# A minibinder against a bacterial phosphoesterase

The surface that the binder covers on this bacterial phosphoesterase is built from helices and their neighbouring loops, with hydrophobic side chains lying among charged ones. The binder is a helical miniprotein of 77 residues. All structures and binding effects here come from computation, not measurement.

Target sequence: MSSKKILVLSDSHGHLGFIADILKIELDNVDMVVHLGDAWFDMKPFIRQIKEKQKEIMMIRGNIDEMRGDPNTPFIPEVENIEINQKKIMLTHGHLFEVHNNIEKLKFAAFSNGSKIVLFGHTHQPMAKEMNGILFFNPGAVEDGIYAIISVGESTSYKHFKLKNLI

Starting binder: PSRRLMREFRREAGDTKSVLMDAAAARGIDPEVAERLFKEYAAKALEAVLEDEGDDEKTLYEVRRIFHNMFNEFERL

A model of the two together, with the target as the first chain:
């Protein structure tokens, strides 16, 4: 059974050029693009391109998205679940679980939900930590030039990346 | 406006123009139409920068909001 490769983006905060650069490097190499919020609407210029290459895209509402009043934000989920190779993956920005304080509320929600992987953002801190059989994964912030790829198959692997030549 | 704010504005505007022109090419939209759209919103964003009263981050946030509205209009072309 082959793995599914996910390009994981979060916290782009209007840095459209960074998103464009990441997609030029990685889009052909992945099956799916996930943006974990702040801001989902930063993906708008790229949605058609991603779909035309037959890649899946998922977008999550972050706290900035809720403050900005985009008319399509109510249709963007705050929390979403997908299943890949019988692993339940929880997608959230993290602000609703107050992850800037600590991840205890997120850990409880993930355990109660039966999640095997949690993708979250908000803190701008890359993270990959397994706790109680659940992988808690933060891709870092696109505004810092940081993103990640996670492969979900019989096993799970991941890597964080940083755009080169950032000032 | 500060020199830092002007530098960041030019970067934001340049990145935004590049993304818009690429998206227009992908949709077969006349580049002159896309460029006129960019110039309209860049002028609004520059006005916000020139009216800045010393809060660079608040002003950059406003610049990004203005360009977000440009992409909303672009979607309707």
């Amino acid at each position: 059974m082959s793995s599914k490769k996910i390009l994981v983006l979060s916290d782009s905060h209007g840095h459209l050029g960074f998103i464009a650069d990441i997609l030029k490097i990685e889009l052909d190499n992945v099956d799916m693009v996930v943006h974990l919020g702040d801001a989902w609407f930063d993906m708008k210029p790229f949605i058609r391109q991603i779909k035309e290459k037959q890649k899946e895209i998922m977008m999550i509402r972050g706290n900035i998205d809720e403050m900005r009043g985009d008319p399509n934000t109510p249709f963007i989920p705050e929390v979403e679940n997908i299943e890949i190779n019988q692993k339940k993956i929880m997608l959230t920005h993290g602000h609703l679980f107050e992850v800037h304080n600590n991840i205890e509320k997120l850990k409880f929600a993930a355990f109660s939900n039966g999640s095997k992987i949690v993708l979250f953002g908000h803190t701008h801190q890359p993270m990959a930590k397994e706790m109680n059989g659940i992988l808690f994964f933060n891709p870092g912030a696109v505004e810092d030039g940081i993103y990640a790829i996670i492969s979900v198959g019989e096993s799970t692997s991941y890597k964080h990346f940083k755009l080169k030549n950032l000032i | 406006p500060s020199r830092r704010l002007m530098r960041e504005f030019r970067r934001e505007a340049g990145d935004t123009k590049s993304v818009l022109m690429d998206a227009a090419a992908a949709r077969g939209i006349d580049p002159e139409v896309a460029e006129r759209l960019f110039k309209e919103y860049a002028a609004k964003a520059l006005e916000a920068v020139l009216e800045d009263e010393g809060d660079d981050e608040k002003t950059l946030y406003e610049v990004r909001r203005i360009f977000h509205n440009m992409f909303n209009e672009f979607e309707r072309l």

Each step mutates the parent, meaning the best binder so far.

## Helix 1 and helix 3

Step 1 is V to M at position 19, in helix 1. The starting binder has no reliable placement on the target, so the contacts of V19 are unknown. Predicted binding after this mutation is weaker. The variant cannot be placed either, which leaves the cause open, and V19 stays.

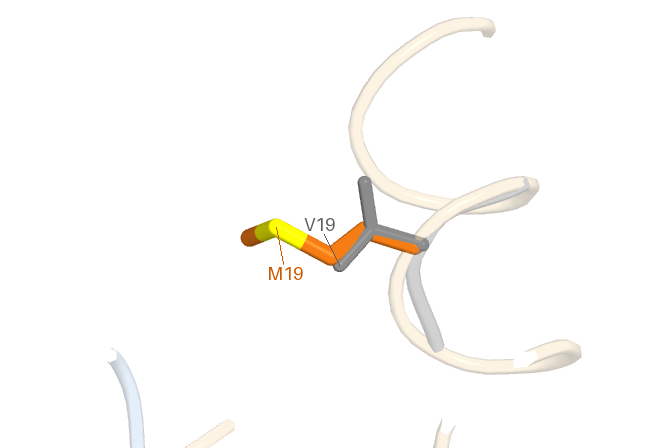
V to M at position 19, with the old binder laid onto the new pose, the old side chain gray and the new one orange; target residues, otherwise blue, are too distant to draw. In every panel, a dashed line is a polar contact in that particular model; the text follows the consensus of the predictions, so the two can differ.

Step 2 combines R to Q at position 27, in helix 1, with R to G at position 65, in helix 3. Neither arginine has dependable contacts. With both applied, modelled binding is enhanced, and the variant becomes the parent. Q27 rests against target R48, while G65 grazes target R68. Less repulsion between arginines may help, but the two effects cannot be separated.

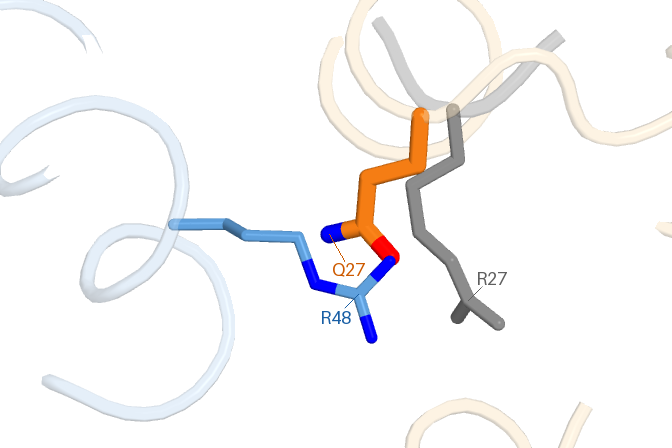
R to Q at position 27, with target R48.

Step 3 makes R to F at position 64 and E to Q at position 75. In the parent, R64 lies against target G14 and E75 forms a salt bridge with target K44. Predicted binding moves sharply downward. The variant has no credible pose, perhaps through loss of either contact or both.

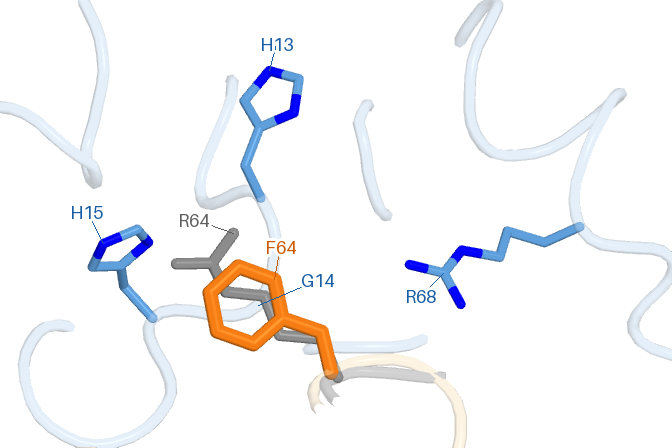
R to F at position 64, laid onto the parent's pose, with target H13, G14, H15 and R68.

Step 4 is T to R at position 16, where threonine makes no consistent target contact. The computed outcome is a loss of binding. The binder's placement becomes uncertain, and the contacts do not say why.

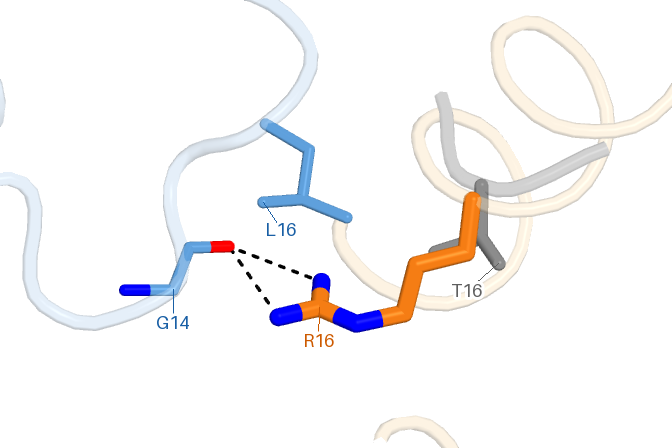
T to R at position 16, with target G14 and L16.

Step 5 brings Q to R at position 27, D to E at position 56 and H to F at position 68. Q27 touches target R48, D56 has no steady partner, and H68 lies against target F41 and D70, hydrogen bonding to the latter. The variant is predicted to bind far more strongly than the parent, and all three mutations carry forward.

F68 now nestles against target W40, F41, K44 and D70. R27 lies along target R48 despite their like charges, and E56 remains unengaged. Elsewhere, binder R11 meets target H15, binder Y61 meets target I64, and binder E75 pairs with target R48. Hydrogen bonds from Y61 to target R68 and from binder N72 to target D70 disappear. A phenyl ring plausibly suits the aromatic patch better than polar histidine does, though no single mutation can take the credit.

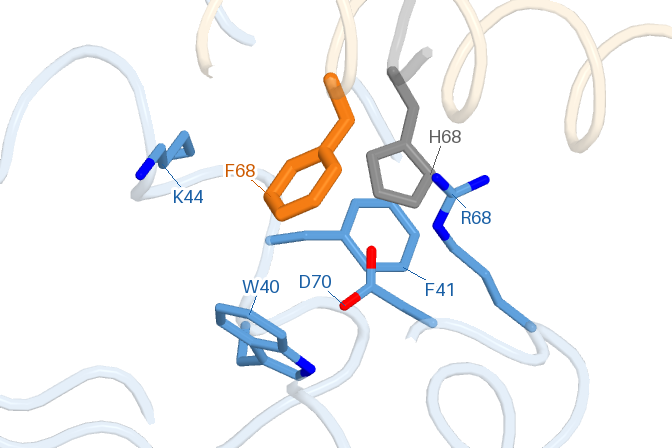
H to F at position 68, with target W40, F41, K44, R68 and D70.

## The aromatic face of helix 3

Step 6 makes F to W at position 71 and N to D at position 72. F71 covers target L16 and P45, and N72 hydrogen bonds to target K44. Predicted binding after the pair is about the same, so the parent stays. W71 touches target K44 and P45, and D72 forms a salt bridge with that lysine. Binder D15 gains a hydrogen bond to the backbone of target G17, while V19 leaves target P45. Polar gains may offset lost hydrophobic contact.

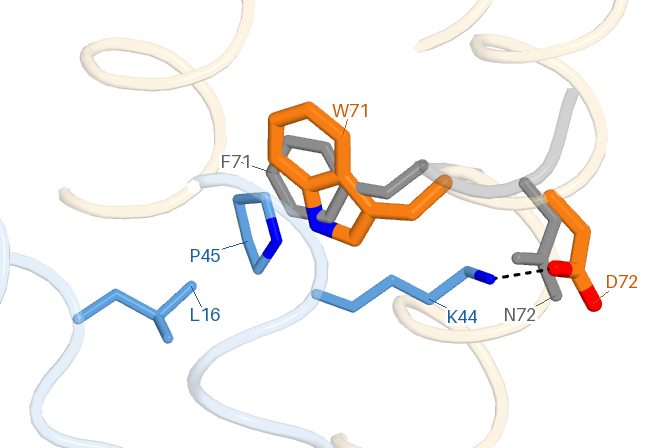
F to W at position 71 and N to D at position 72, with target L16, K44 and P45.

Step 7 combines Y to F at position 61, F to I at position 68 and N to D at position 69. Y61 sits among target F41, I64, M67 and R68 and hydrogen bonds to the backbone of target I64. F68 covers the aromatic patch, and N69 just brushes target R68. With these applied, computed binding is greatly reduced. F61 loses the hydrogen bond and target F41, and I68 loses target W40 and D70. A new salt bridge from D69 to target R68 apparently cannot compensate.

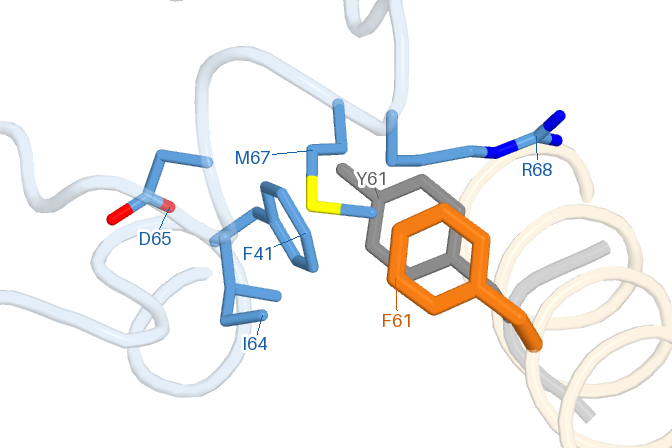
Y to F at position 61, with target F41, I64, M67 and R68.

Step 8 makes Y to V at position 61, R to H at position 64 and F to L at position 68. The old residues span the target from I64 past G14 to W40. The predicted direction for binding is steeply downward. No reliable pose emerges, possibly because the smaller side chains leave this surface poorly filled.

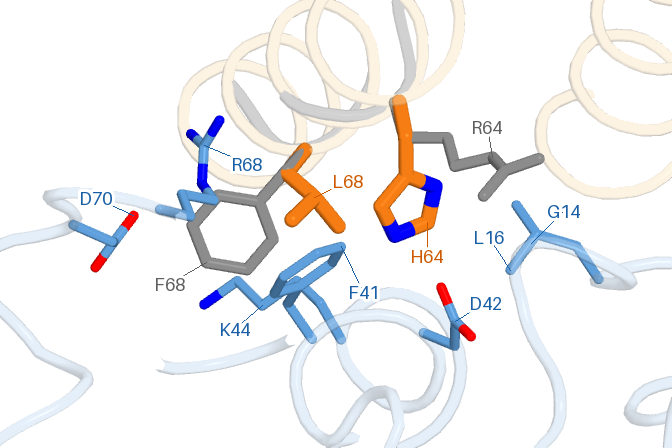
F to L at position 68 and R to H at position 64, laid onto the parent's pose, with target residues including G14, F41, K44 and D70.

Step 9 is N to W at position 69, which only skims target R68. The modelled outcome is a loss of binding. W69 finds no steady partner, and F68 loses target D70, although R64 gains target F41. The large ring seems to disturb its neighbours while adding nothing itself.

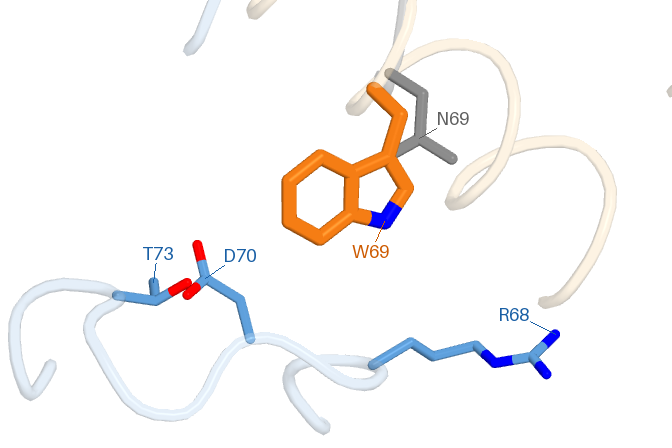
N to W at position 69, with target R68, D70 and T73.

## Positions 61 and 64 and the contacts of helix 1

Step 10 pairs V to L at position 19 with Y to W at position 61. V19 fits against target L16, P45 and F46, and Y61 occupies its site by target I64. The variant is expected to bind far less strongly than the parent. It has no trustworthy pose, and either larger side chain could be crowding the interface.

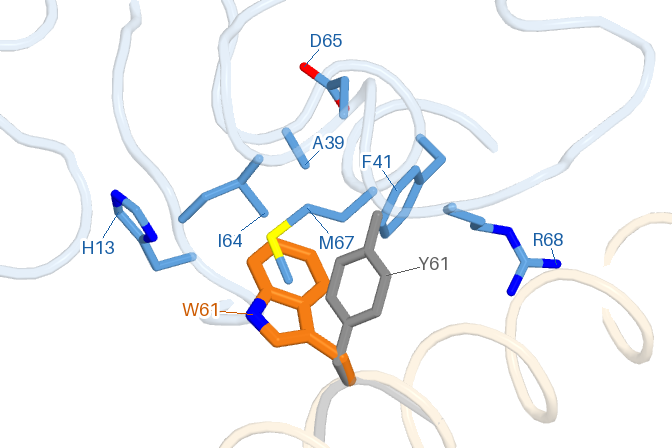
Y to W at position 61, laid onto the parent's pose, with target residues including H13, F41, I64 and R68.

Step 11 makes R to E at position 11, which touches target H15, and Y to M at position 61, beside target F41 and I64. Predicted binding after these mutations is far weaker. The binder no longer docks convincingly, which could reflect the reversed charge, the missing ring or both.

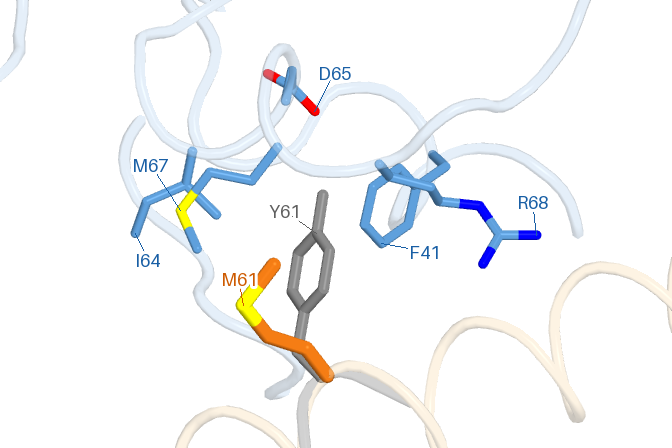
Y to M at position 61, laid onto the parent's pose, with target F41, I64, M67 and R68.

Step 12 is R to Q at position 64, which rests on target G14. With this mutation applied, modelled binding is greatly reduced, and the pose becomes unreliable. Arginine's reach or charge seems to matter more than its modest contact suggests, and its loss may also account for steps 3 and 8.

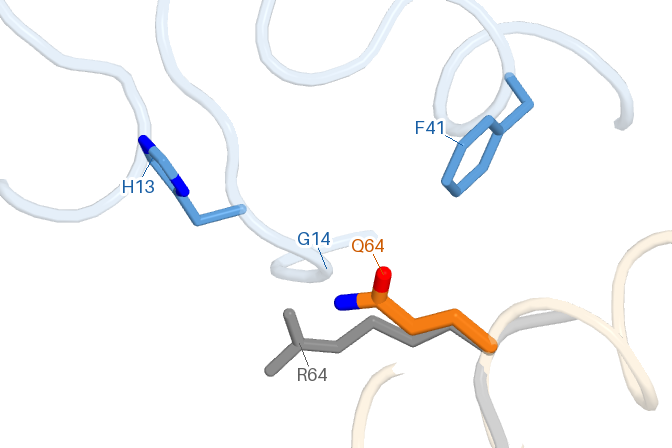
R to Q at position 64, laid onto the parent's pose, with target H13, G14 and F41.

Step 13 is Y to W at position 61 alone, replacing the tyrosine bonded to the backbone of target I64. Predicted binding shows no real shift, and Y61 is kept. W61 contacts target H13, A39, F41 and I64 and makes a backbone hydrogen bond with target R68. Another large aromatic thus appears acceptable, which points to L19, alone or combined with W61, as the trouble in step 10.

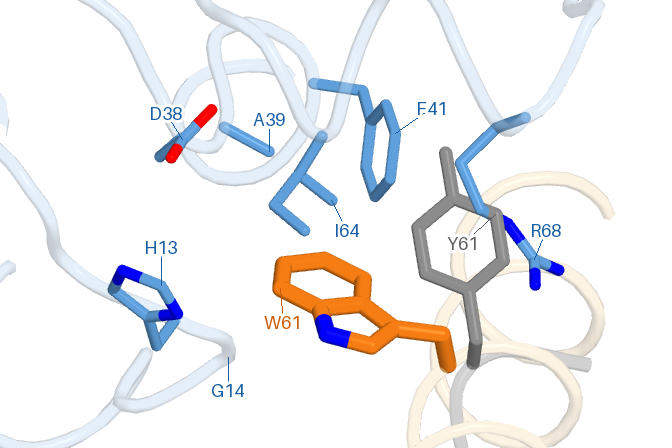
Y to W at position 61, with target H13, A39, F41, I64 and R68.

Step 14 combines V to L at position 19, R to Y at position 64 and N to D at position 69. The old residues respectively touch the target's L16 patch, its G14 and, lightly, its R68. The computed outcome is a large loss of binding. No dependable pose remains, and earlier steps cast suspicion on both L19 and the removal of R64.

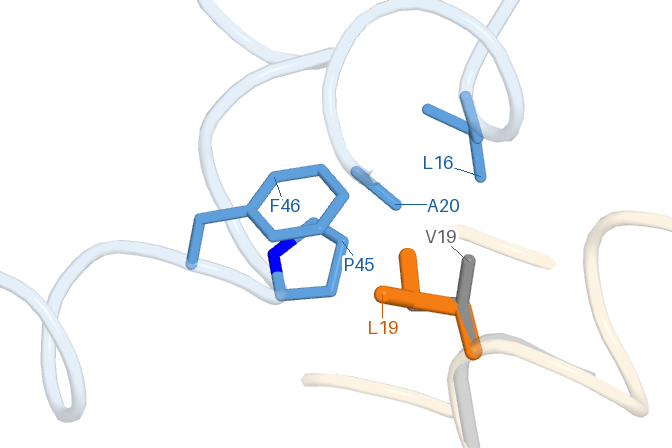
V to L at position 19, laid onto the parent's pose, with target L16, A20, P45 and F46.

## Around target L16 and P45

Step 15 makes R to Y at position 11, F to Y at position 68 and F to L at position 71. R11 meets target H15, F68 the aromatic patch, and F71 target L16 and P45. The variant is predicted to bind much less strongly than the parent, and its placement is uncertain. Burying a hydroxyl at position 68 may be costly, but any of the three could be responsible.

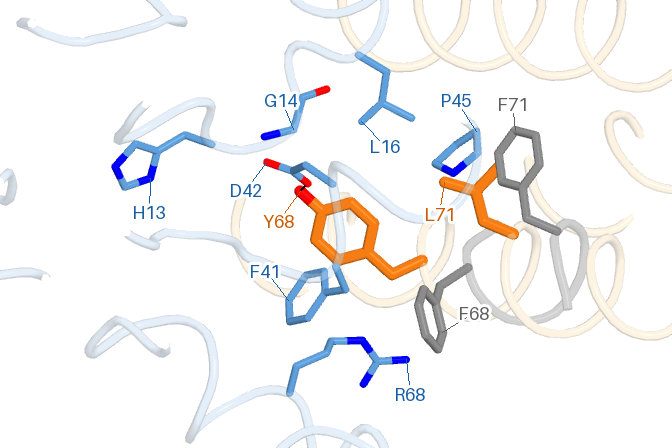
F to Y at position 68 and F to L at position 71, with target residues including L16, F41 and P45.

Step 16 pairs V to W at position 19 with F to M at position 71. Both old residues press on target L16 and P45. Computed binding after these mutations is far weaker, with no convincing pose. Tryptophan may be too bulky for the valine's space, though the lost phenyl ring could also matter.

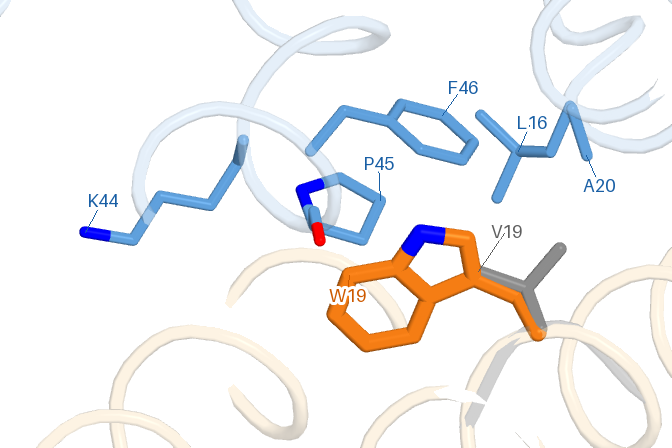
V to W at position 19, laid onto the parent's pose, with target L16, A20, P45 and F46.

## Around target R48 and R68

Step 17 is R to M at position 27, where arginine lies alongside the likewise positive target R48. Predicted binding moves far downward. M27 scarcely reaches that residue, binder E75 switches its salt bridge from target R48 to target K44, and Y61 gains hydrogen bonds with target H13 and R68. Arginines can stack despite their charge, and such contact may help position the binder, although the contacts do not fully explain so large a drop.

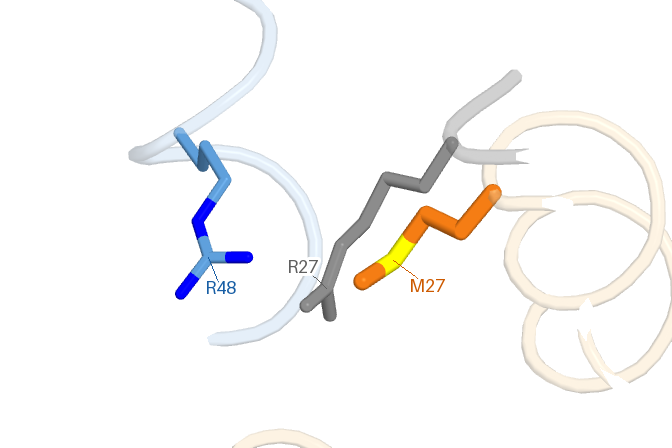
R to M at position 27, with target R48.

Step 18 is G to Y at position 65, where glycine makes a backbone hydrogen bond with target R68. Predicted binding moves upward, and the variant becomes the parent. Y65 lies against target R68 and D70, probably covering loop surface that glycine leaves open.

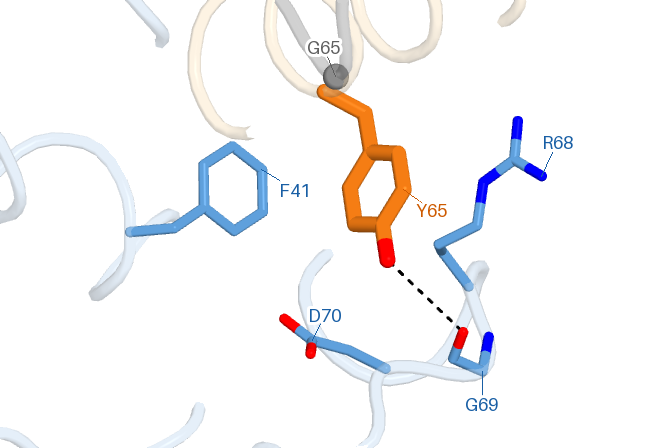
G to Y at position 65, with target F41, R68, G69 and D70.

## The whole interface

The best design is that of step 18, with a confidently modelled interface and far stronger predicted binding than the start. It carries E56, Y65 and F68, while position 27 has returned to arginine.

Final binder: PSRRLMREFRREAGDTKSVLMDAAAARGIDPEVAERLFKEYAAKALEAVLEDEGDEEKTLYEVRYIFFNMFNEFERL

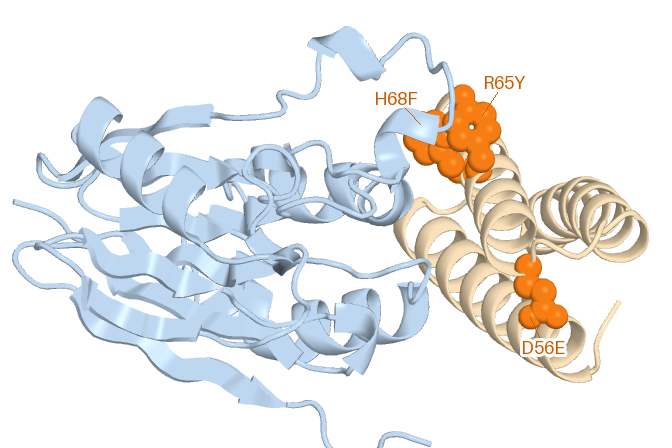
The final complex, with the target pale blue, the binder pale orange and side chains that differ from the start as orange spheres.

The predictions favor an aromatic face on helix 3. Position 61 takes tyrosine or tryptophan against target F41 and I64, and position 65 takes tyrosine over target R68 and D70. Phenylalanine suits position 68, against target W40, F41 and K44, and position 71, against target L16 and P45. From helix 1, compact V19 completes that last patch.

Around this core, they favor binder R64 by target H13 and G14, and binder R27 along target R48. The final model also pairs binder R11, E62, N72 and E75 with target H15, R68, K44 and R48 respectively, though none is tested alone. The predictions argue against enlarging position 19, replacing R64, or putting methionine at 27 or tryptophan at 69. Shrinking the aromatic residues also looks unfavorable, although that evidence comes only from combined mutations.